The target is elongation factor 1-beta, a translation factor from the archaeon Haloarcula marismortui.

Target sequence: MGKVAAKIKVMPESPEVDLDDLQERLEGVLPEGTKINGFEREDVAFGLVALTPTVIVPDDTGGTEAVEEAFANVDDVESVSIESTGRL

The starting binder is an antibody Fv: VH: EVQLVQSGAEVKKPGSSVKVSCKASGGTSSGYAISWVRQAPGQGLEWMGGIPNFIGQANYAQKFQGRVTITADESTSTAYMELSSLRSEDTAVYYCARQPLIKSDDDDNPDSWGQGTLVTVSS VL: NFMLTQPHSVSESPGKTVTISCTRSSGSIGNQFVYWYQQRPGSAPTTVIYRNDKRQSGVPDRFSGSIDSSSNSASLTISGLKTEDEADYYCQSDDASQRAGVFGGGTKLTVL

Here is the predicted structure of the unmutated complex.
Amino acid sequence: MGKVAAKIKVMPESPEVDLDDLQERLEGVLPEGTKINGFEREDVAFGLVALTPTVIVPDDTGGTEAVEEAFANVDDVESVSIESTGRL
Amino acid sequence: EVQLVQSGAEVKKPGSSVKVSCKASGGTSSGYAISWVRQAPGQGLEWMGGIPNFIGQANYAQKFQGRVTITADESTSTAYMELSSLRSEDTAVYYCARQPLIKSDDDDNPDSWGQGTLVTVSS
Amino acid sequence: NFMLTQPHSVSESPGKTVTISCTRSSGSIGNQFVYWYQQRPGSAPTTVIYRNDKRQSGVPDRFSGSIDSSSNSASLTISGLKTEDEADYYCQSDDASQRAGVFGGGTKLTVL
């Protein structure tokens, strides 16, 4: 009951970015108490692929803002946006 | 709404180059794809090249590889397309088009096309 | 490398429904998003459908897009045709291996 699931779309800076490596780097910057429950990939333009992890955060940690900030600071990330959220 | 305004029509000689600008105003999302598309008289649309993120590396159609250079100046929200070694077959209207890479169901940042720039190549 | 093939022209009467096909020659049509553009004579193109089936803001709901995996094609469907719909229509998708856009040849829609 005390968890939130969020789909957070991560746009790489270029088509050259290795998405498997980016997934690992995103997993490596998760705030304490959060986890990733899978990734979706979406072709968006000219070889550029958006990467959308589903992130599980504790309800008492202020939501997804810390995760968004952590993801936005990863090298090769152009932008981060919330696609959806839901309580678990 | 995003508006794309292109530079004015040009008349060029064979063998010269042309540089067309495309300035965006309104809407300030950082995740855009910019495409350059041309249309010869009486013909269809032809993709020339594009930048999948405004700051990213440009990609070019094989037909134009080596003759086209697409750049952008983020500080002025202006993209450029330069086509070199012009031939009469390059006479066309040149369009820029912009597509937000992050769109919600709200569709608050729609796709946009520039008005077109006629480039005439004649001896 | 692939091509997108559209009928050269289609025609239909006001109030009727027309469907314009866009068939991909190799690789799955579902691998990359399909876009549809409208170009009236003497005008720049405008986007009608983005990301397969989503209408651009301001486009009437009588315009719809769809994907058919079995025929490896996308379709633009226009119901309740109006004379103002008379235009050229282009589909476009990406070639991921070339990192390049690909346009269909265009379809002239005549409303009689």
């Amino acid at each position: 009951m005390g968890k939130v699931a969020a789909k957070i779309k991560v746009m790489p800076e270029s088509p050259e970015v290795d998405l498997d490596d980016l997934q690992e780097r995103l997993e490596g910057v998760l705030p304490e108490g959060t986890k990733i429950n899978g990734f979706e990939r979406e072709d968006v333009a000219f070889g550029l692929v958006a990467l959308t992890p589903t992130v599980i955060v504790p309800d008492d940690t202020g939501g997804t803002e810390a995760v968004e900030e952590a993801f936005a600071n990863v090298d090769d990330v152009e932008s981060v946006s919330i696609e959806s959220t839901g309580r678990l | 709404e995003v508006q794309l305004v292109q530079s004015g029509a040009e008349v060029k000689k064979p063998g010269s180059s042309v540089k067309v600008s495309c300035k965006a105003s309104g809407g300030t999302s950082s995740g855009y794809a910019i495409s350059w598309v041309r249309q010869a008289p009486g013909q269809g649309l032809e993709w020339m090249g594009g930048i999948p993120n405004f700051i990213g590396q440009a990609n070019y159609a094989q037909k134009f590889q080596g003759r086209v250079t697409i750049t952008a100046d983020e500080s002025t929200s202006t993209a450029y397309m330069e086509l070199s070694s012009l031939r009469s077959e390059d006479t066309a209207v040149y369009y820029c088009a912009r597509q937000p890479l992050i769109k919600s169901d709200d569709d608050d940042n729609p796709d946009s096309w520039g008005q077109g720039t006629l480039v005439t190549v004649s001896s | 490398n692939f091509m997108l093939t559209q009928p050269h022209s289609v025609s239909e009467s006001p109030g009727k429904t027309v469907t314009i096909s866009c068939t991909r020659s190799s690789g799955s049509i579902g691998n990359q998003f399909v876009y549809w553009y409208q170009q009236r004579p003497g005008s720049a193109p405008t986007t009608v459908i983005y990301r397969n089936d989503k209408r651009q803001s301001g486009v009437p709901d009588r315009f719809s897009g769809s994907i058919d995996s079995s025929s490896n094609s996308a379709s633009l469907t226009i119901s309740g045709l109006k004379t103002e719909d008379e235009a050229d229509y282009y589909c476009q998708s990406d070639d991921a291996s070339q990192r390049a856009g690909v346009f269909g040849g265009g379809t002239k829609l005549t409303v009689l």

The site spans several target strands, which carry K9, M11, E42 to A45, L48 and parts of the stretch from E78 to E83, along with the loops holding E13 to E16, F46 and G47. Numbering runs sequentially along each chain, and binder residues are marked heavy or light. All structures and outcomes here come from computation, and none has been measured in a lab. Each round alters the incumbent, the best design so far.

## Round 1

The starting design has no reliably modelled position on the target, so its contacts are unknown. What does heavy P52W + light Q32I + light R99K do, in CDR-H2, CDR-L1 and CDR-L3?

Prediction: The set is neutral. The variant scores as poorly as the start, with placement still uncertain, and is dropped.

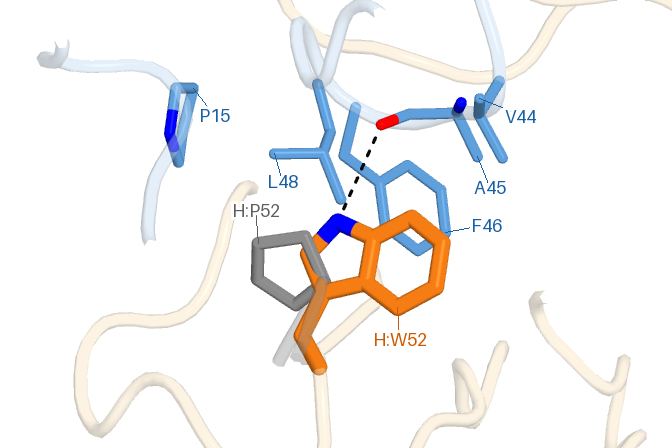
Heavy P52W, with the old side chain gray, the new one orange and target P15, V44, A45, F46 and L48 blue. In every panel, a dashed line is a polar contact in that particular model; some don't hold up in repeat predictions, and the text doesn't count them.

## Round 2

How does heavy G56K + heavy L101M + light R99V fare, in CDR-H2, CDR-H3 and CDR-L3?

Prediction: The modelled interaction is just as poor. There are no trustworthy contacts to interpret, and the start remains the incumbent.

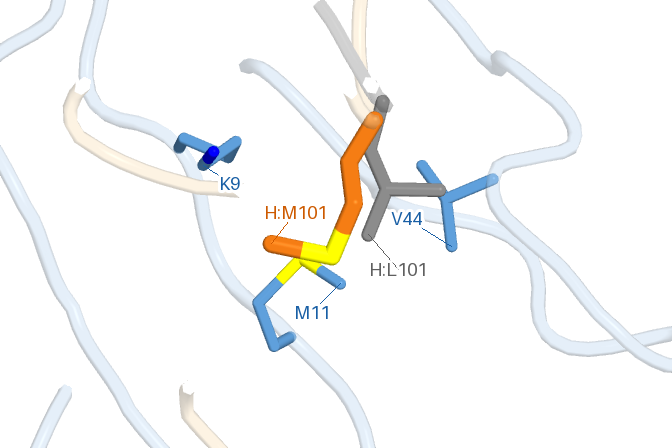
Heavy L101M near target K9, M11 and V44, with the old binder overlaid on the new pose.

## Round 3

What follows from heavy I102V, which trims one carbon from a CDR-H3 side chain?

Prediction: The substitution is neutral and is not kept. The binder still lacks a settled position.

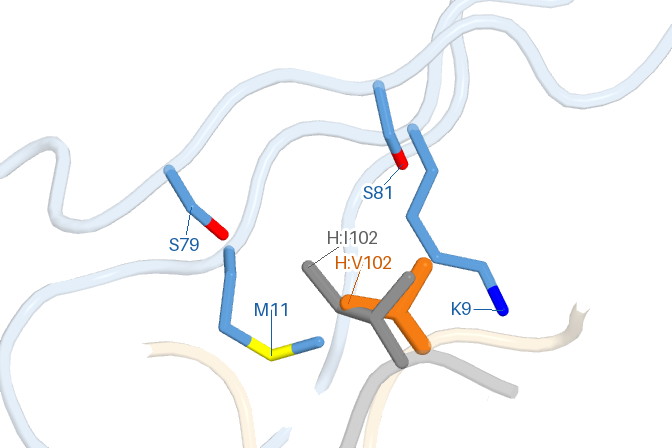
Heavy I102V near target K9, M11, S79 and S81.

## Round 4

What does heavy P52I + heavy I102T + light R99K do to the starting design?

Prediction: The modelled interaction gets far stronger, and this variant becomes the incumbent. Heavy I52 rests against target A45, F46 and L48, light K99 also lies against F46, and heavy T102 grazes target K9, M11 and S81. A branched hydrocarbon side chain plausibly suits the nonpolar patch around F46, though this round cannot divide the credit among the three substitutions.

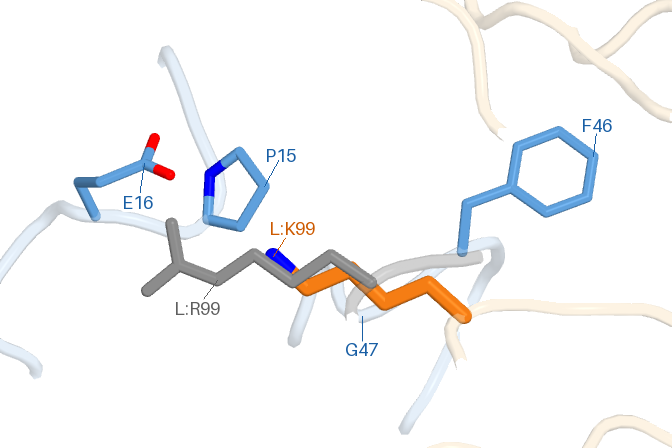
Light R99K near target P15, E16, F46 and G47.

## Round 5

Heavy A33 in CDR-H1 touches target F46, heavy F54 in CDR-H2 lies against target M11, E13, L48 and E78, and the backbone of heavy L101 hydrogen-bonds to target K9. What happens with heavy A33L + F54K + L101Y?

Prediction: The modelled interface deteriorates sharply, and the incumbent stays. The binder can no longer be placed reliably. Leucine may crowd F46, lysine may be a poor replacement for an aromatic ring against M11 and L48, or tyrosine may fit badly near K9.

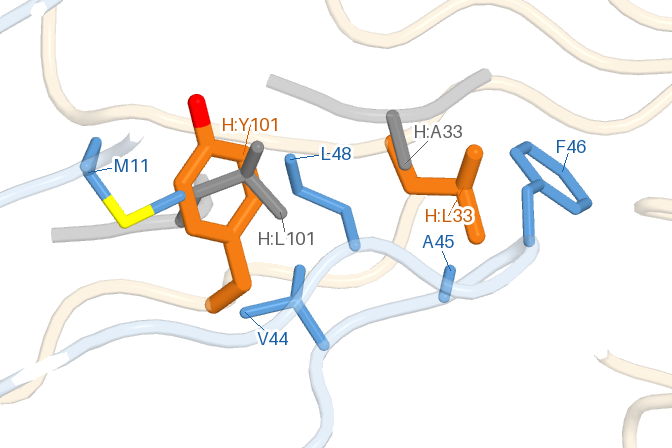
Heavy L101Y and A33L near target M11, V44, A45, F46 and L48.

## Round 6

Heavy D106 in CDR-H3 has no lasting target contact. In CDR-L1, light N31 brushes target D43, while light Q32 rests on it and hydrogen-bonds to it. How does heavy D106R + light N31R + light Q32Y compare?

Prediction: It scores below the incumbent and is dropped. Light R31 forms a salt bridge with D43, light Y32 touches D43 without a hydrogen bond, and heavy R106 remains unengaged. Heavy T102 and light F33 gain contact with target K9 and V44, respectively, but heavy F54 leaves target M11 and heavy L101 loses its bond to K9. These losses may outweigh the new charge pair.

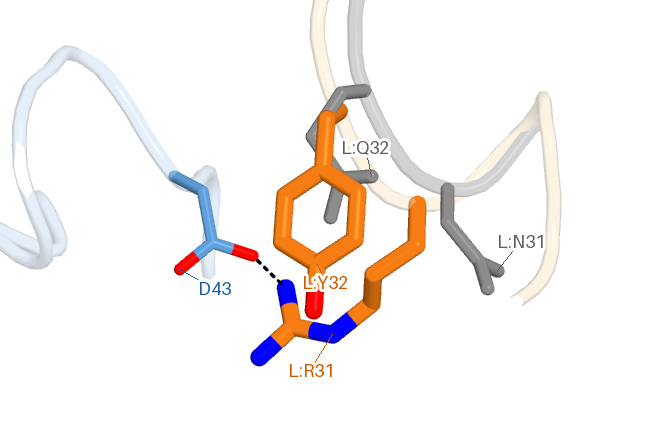
Light Q32Y and N31R near target D43.

## Round 7

Heavy T102 only skims target K9, M11 and S81. What does heavy T102I, a return to the starting residue, do?

Prediction: It is neutral, so threonine stays. Isoleucine settles against S81 and light D94 gains a hydrogen bond to the backbone of target F46, while heavy L101 loses its bond to K9. Threonine therefore seems unnecessary for the gain in round 4.

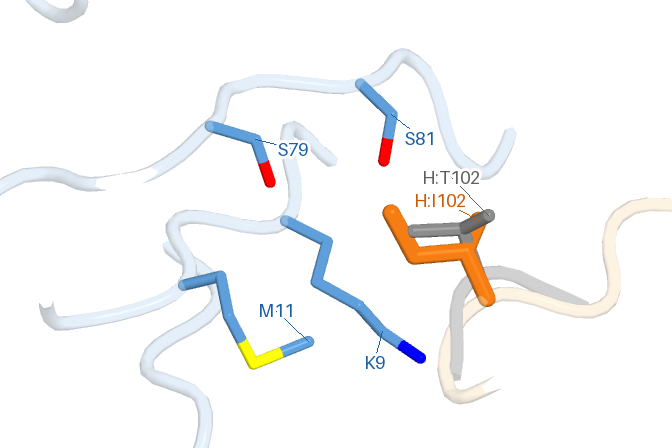
Heavy T102I near target K9, M11, S79 and S81.

## Round 8

Heavy I55 in CDR-H2 sits against target S14 and L48. What is the effect of heavy I55Y?

Prediction: The variant scores about level with the incumbent and is not kept. Tyrosine retains S14 and trades L48 for target P15. Light F33 reaches target V44 and light D94 bonds to the target F46 backbone, but heavy L101 loses its bond to target K9. The exchanges appear to balance.

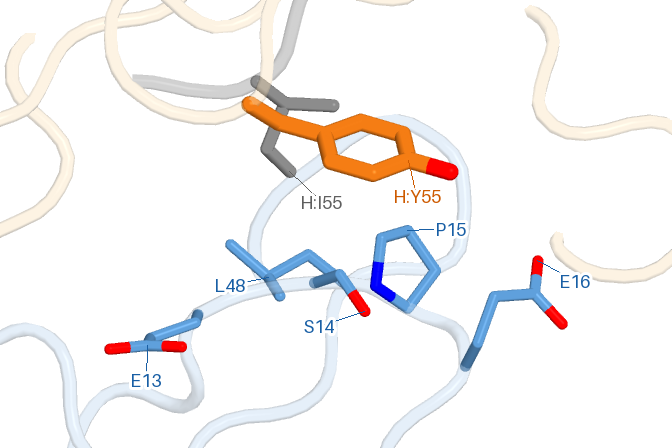
Heavy I55Y near target E13, S14, P15, E16 and L48.

## Round 9

Light F33 in CDR-L1 leans on target E42. What comes of adding a hydroxyl with light F33Y?

Prediction: The modelled interface improves slightly, making this the incumbent. Tyrosine preserves the contact with E42 and adds a hydrogen bond to it. Giving that acidic residue a donor without giving up the ring probably explains the small gain.

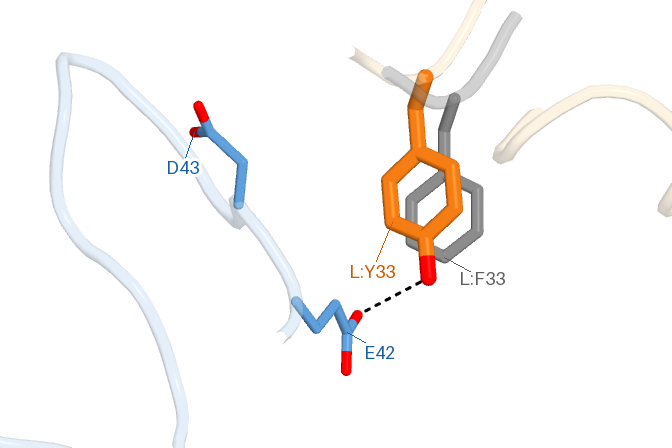
Light F33Y near target E42 and D43.

## Round 10

Heavy I52 contacts target A45, F46 and L48, and heavy L101 touches target V44 while its backbone bonds to K9. Light K99 lies on target F46 and now forms a salt bridge with E16. What about heavy I52H + heavy L101Q + light K99D?

Prediction: The set is expected to diminish binding greatly and is dropped. No dependable arrangement emerges. Polar side chains replace two hydrophobic ones, and aspartate puts a negative charge where lysine paired with E16. Any of these could be responsible.

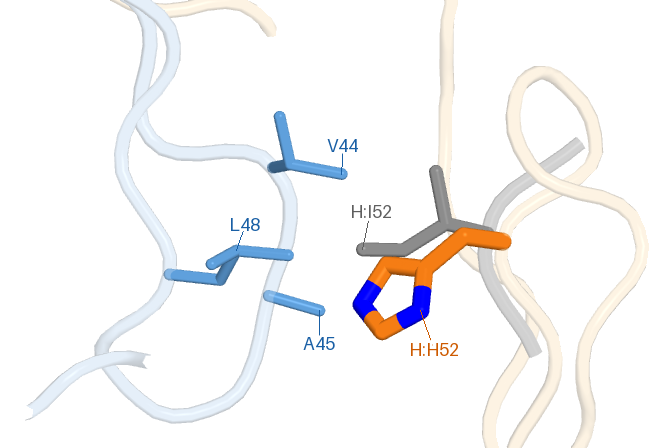
Heavy I52H near target V44, A45 and L48, with the old binder overlaid on the new pose.

## Round 11

Heavy G31 in CDR-H1 makes no consistent contact with the target. What happens when heavy G31N gives it a side chain?

Prediction: The modelled interaction is about unchanged, and glycine stays. Asparagine hydrogen-bonds to target S79, heavy T102 meets target S81, and the heavy K103 backbone bonds to target E83. The added contacts bring no clear benefit, perhaps because surface hydrogen bonds largely replace bonds to water.

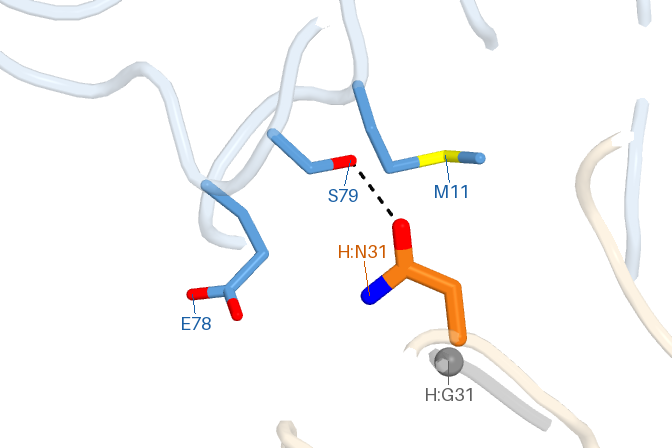
Heavy G31N near target M11, E78 and S79.

## Round 12

In the incumbent, heavy T102 rests on target K9, light A96 in CDR-L3 grazes target D43, and light K99 engages target E16 and F46. How does heavy T102N + light A96S + light K99V fare?

Prediction: The combination is deleterious and is not kept. Heavy N102 hydrogen-bonds to target S79, light S96 has no stable partner, and heavy F54 loses target M11. Light V99 still touches F46 but cannot form a salt bridge with E16, a plausible cause that this round does not isolate.

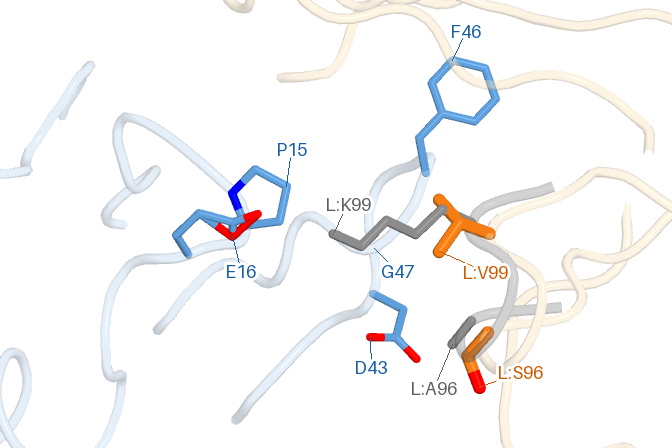
Light K99V and A96S near target P15, E16, D43, F46 and G47.

## Round 13

Heavy Q99 in CDR-H3 makes glancing contact with target V44. What does heavy Q99W do?

Prediction: The modelled interaction gets slightly weaker, so glutamine stays. Tryptophan finds no lasting contact, heavy N59 parts from target F46, and heavy L101 loses its bond to target K9. The large ring may disturb its neighbours while contributing nothing itself.

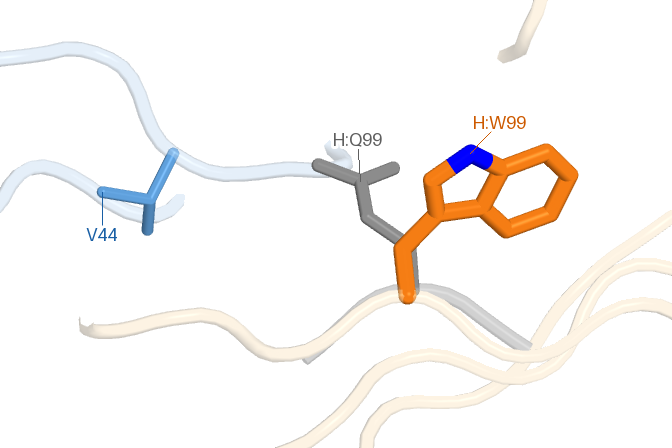
Heavy Q99W near target V44.

## Round 14

Light Q32 lies against target D43, light A96 brushes it, and light K99 contacts target E16 and F46. What results from light Q32T + A96S + K99R?

Prediction: The set is neutral, leaving the incumbent in place. Light T32 keeps contact with D43, and light S96 hydrogen-bonds to it. Light R99 retains F46 and the E16 salt bridge and adds target P15, while heavy N59 loses F46. Preserving the main contacts probably explains the tolerance.

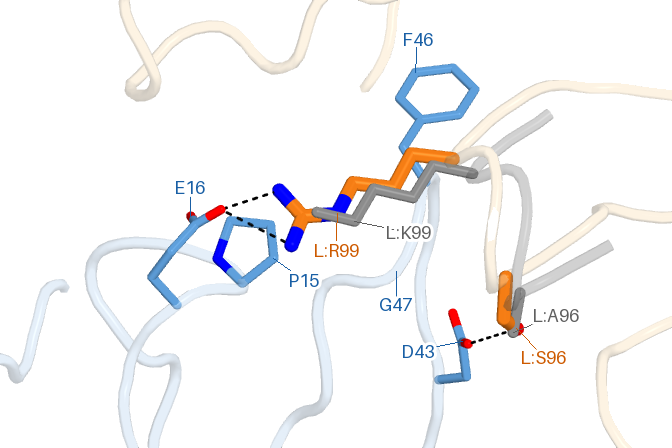
Light K99R and A96S near target P15, E16, D43, F46 and G47.

## Round 15

Heavy I52 sits against target A45, F46 and L48, and light Q32 against target D43. How does heavy I52W + light Q32K compare?

Prediction: It scores far below the incumbent and is dropped. The binder's position becomes uncertain. Tryptophan is hydrophobic but may be too bulky here, consistent with round 1, although light Q32K could also contribute.

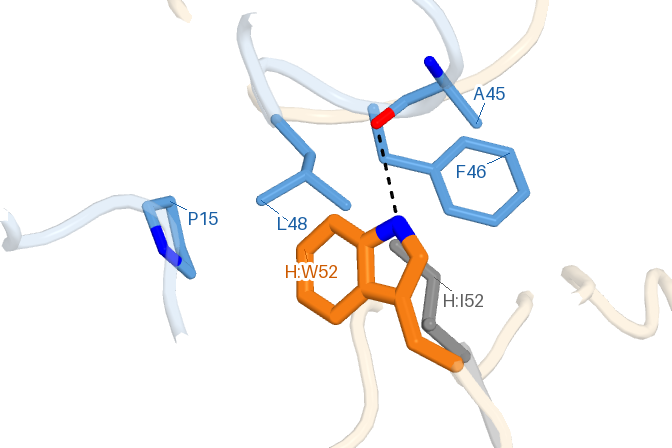
Heavy I52W near target P15, A45, F46 and L48.

## Round 16

Heavy D111 in CDR-H3 has no persistent target contact, while light K99 pairs with target E16 and touches F46. What does heavy D111V + light K99R do?

Prediction: The pair is expected to boost binding and becomes the incumbent. Light R99 keeps both contacts and adds target P15, while heavy V111 remains off the target. Heavy K103 gains a hydrogen bond to the target E83 backbone, and heavy N59 loses F46. Arginine made the same contacts in the neutral round 14, so valine may help indirectly by shaping CDR-H3 or removing negative charge opposite an acidic target. The contacts do not settle this.

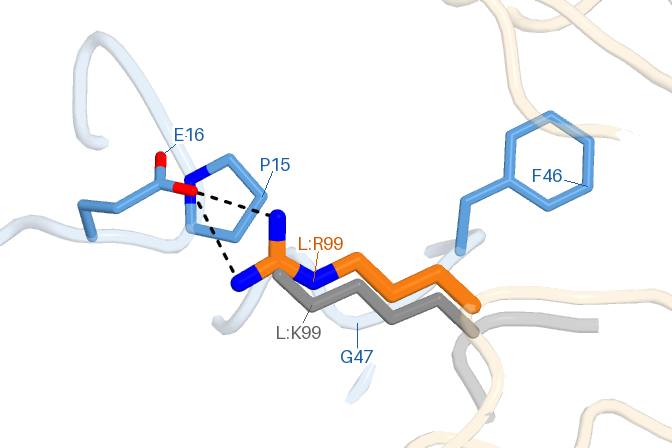
Light K99R near target P15, E16, F46 and G47.

## What does this target want from a binder?

The best design is the round 16 variant, whose confidently modelled interface scores far above the start. It carries heavy P52I + heavy I102T + heavy D111V + light F33Y, with light 99 back at its starting arginine.

Final sequence: VH: EVQLVQSGAEVKKPGSSVKVSCKASGGTSSGYAISWVRQAPGQGLEWMGGIINFIGQANYAQKFQGRVTITADESTSTAYMELSSLRSEDTAVYYCARQPLTKSDDDDNPVSWGQGTLVTVSS VL: NFMLTQPHSVSESPGKTVTISCTRSSGSIGNQYVYWYQQRPGSAPTTVIYRNDKRQSGVPDRFSGSIDSSSNSASLTISGLKTEDEADYYCQSDDASQRAGVFGGGTKLTVL

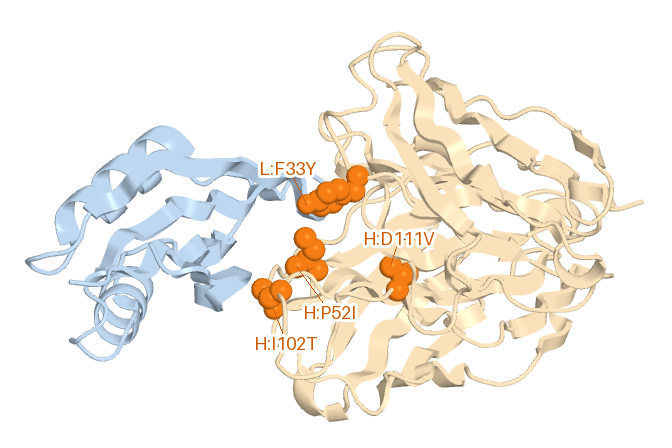
The whole final complex, with the target pale blue, the binder pale orange and side chains that differ from the start as orange spheres.

The predictions favor a hydrophobic core around target F46 and L48. Heavy I52 touches both, heavy A33 and the framework residue heavy W47 meet F46, and heavy F54 and I55 cover L48. Isoleucine at heavy 52 is the likeliest source of the large gain, since both accompanying substitutions could be reverted, though it was never tested alone.

Around that core, they favor partners for the target's acids: tyrosine at light 33 for E42, a polar residue such as glutamine at light 32 for D43, and arginine or lysine at light 99 for E16. Heavy Q99, heavy K103 and light D94 hydrogen-bond to the target backbone at V44, E83 and F46, respectively, and the heavy L101 backbone bonds to target K9. Valine at heavy 111 may help from outside the interface, while heavy 31, 55 and 102 tolerate some variation.

The predictions mildly disfavor tryptophan at heavy 99. On the less certain evidence of combined substitutions, they also argue against bulky or polar rings at heavy 52, enlarging heavy A33, putting a charge at heavy 54, replacing heavy L101 with tyrosine or glutamine, and removing the positive charge at light 99.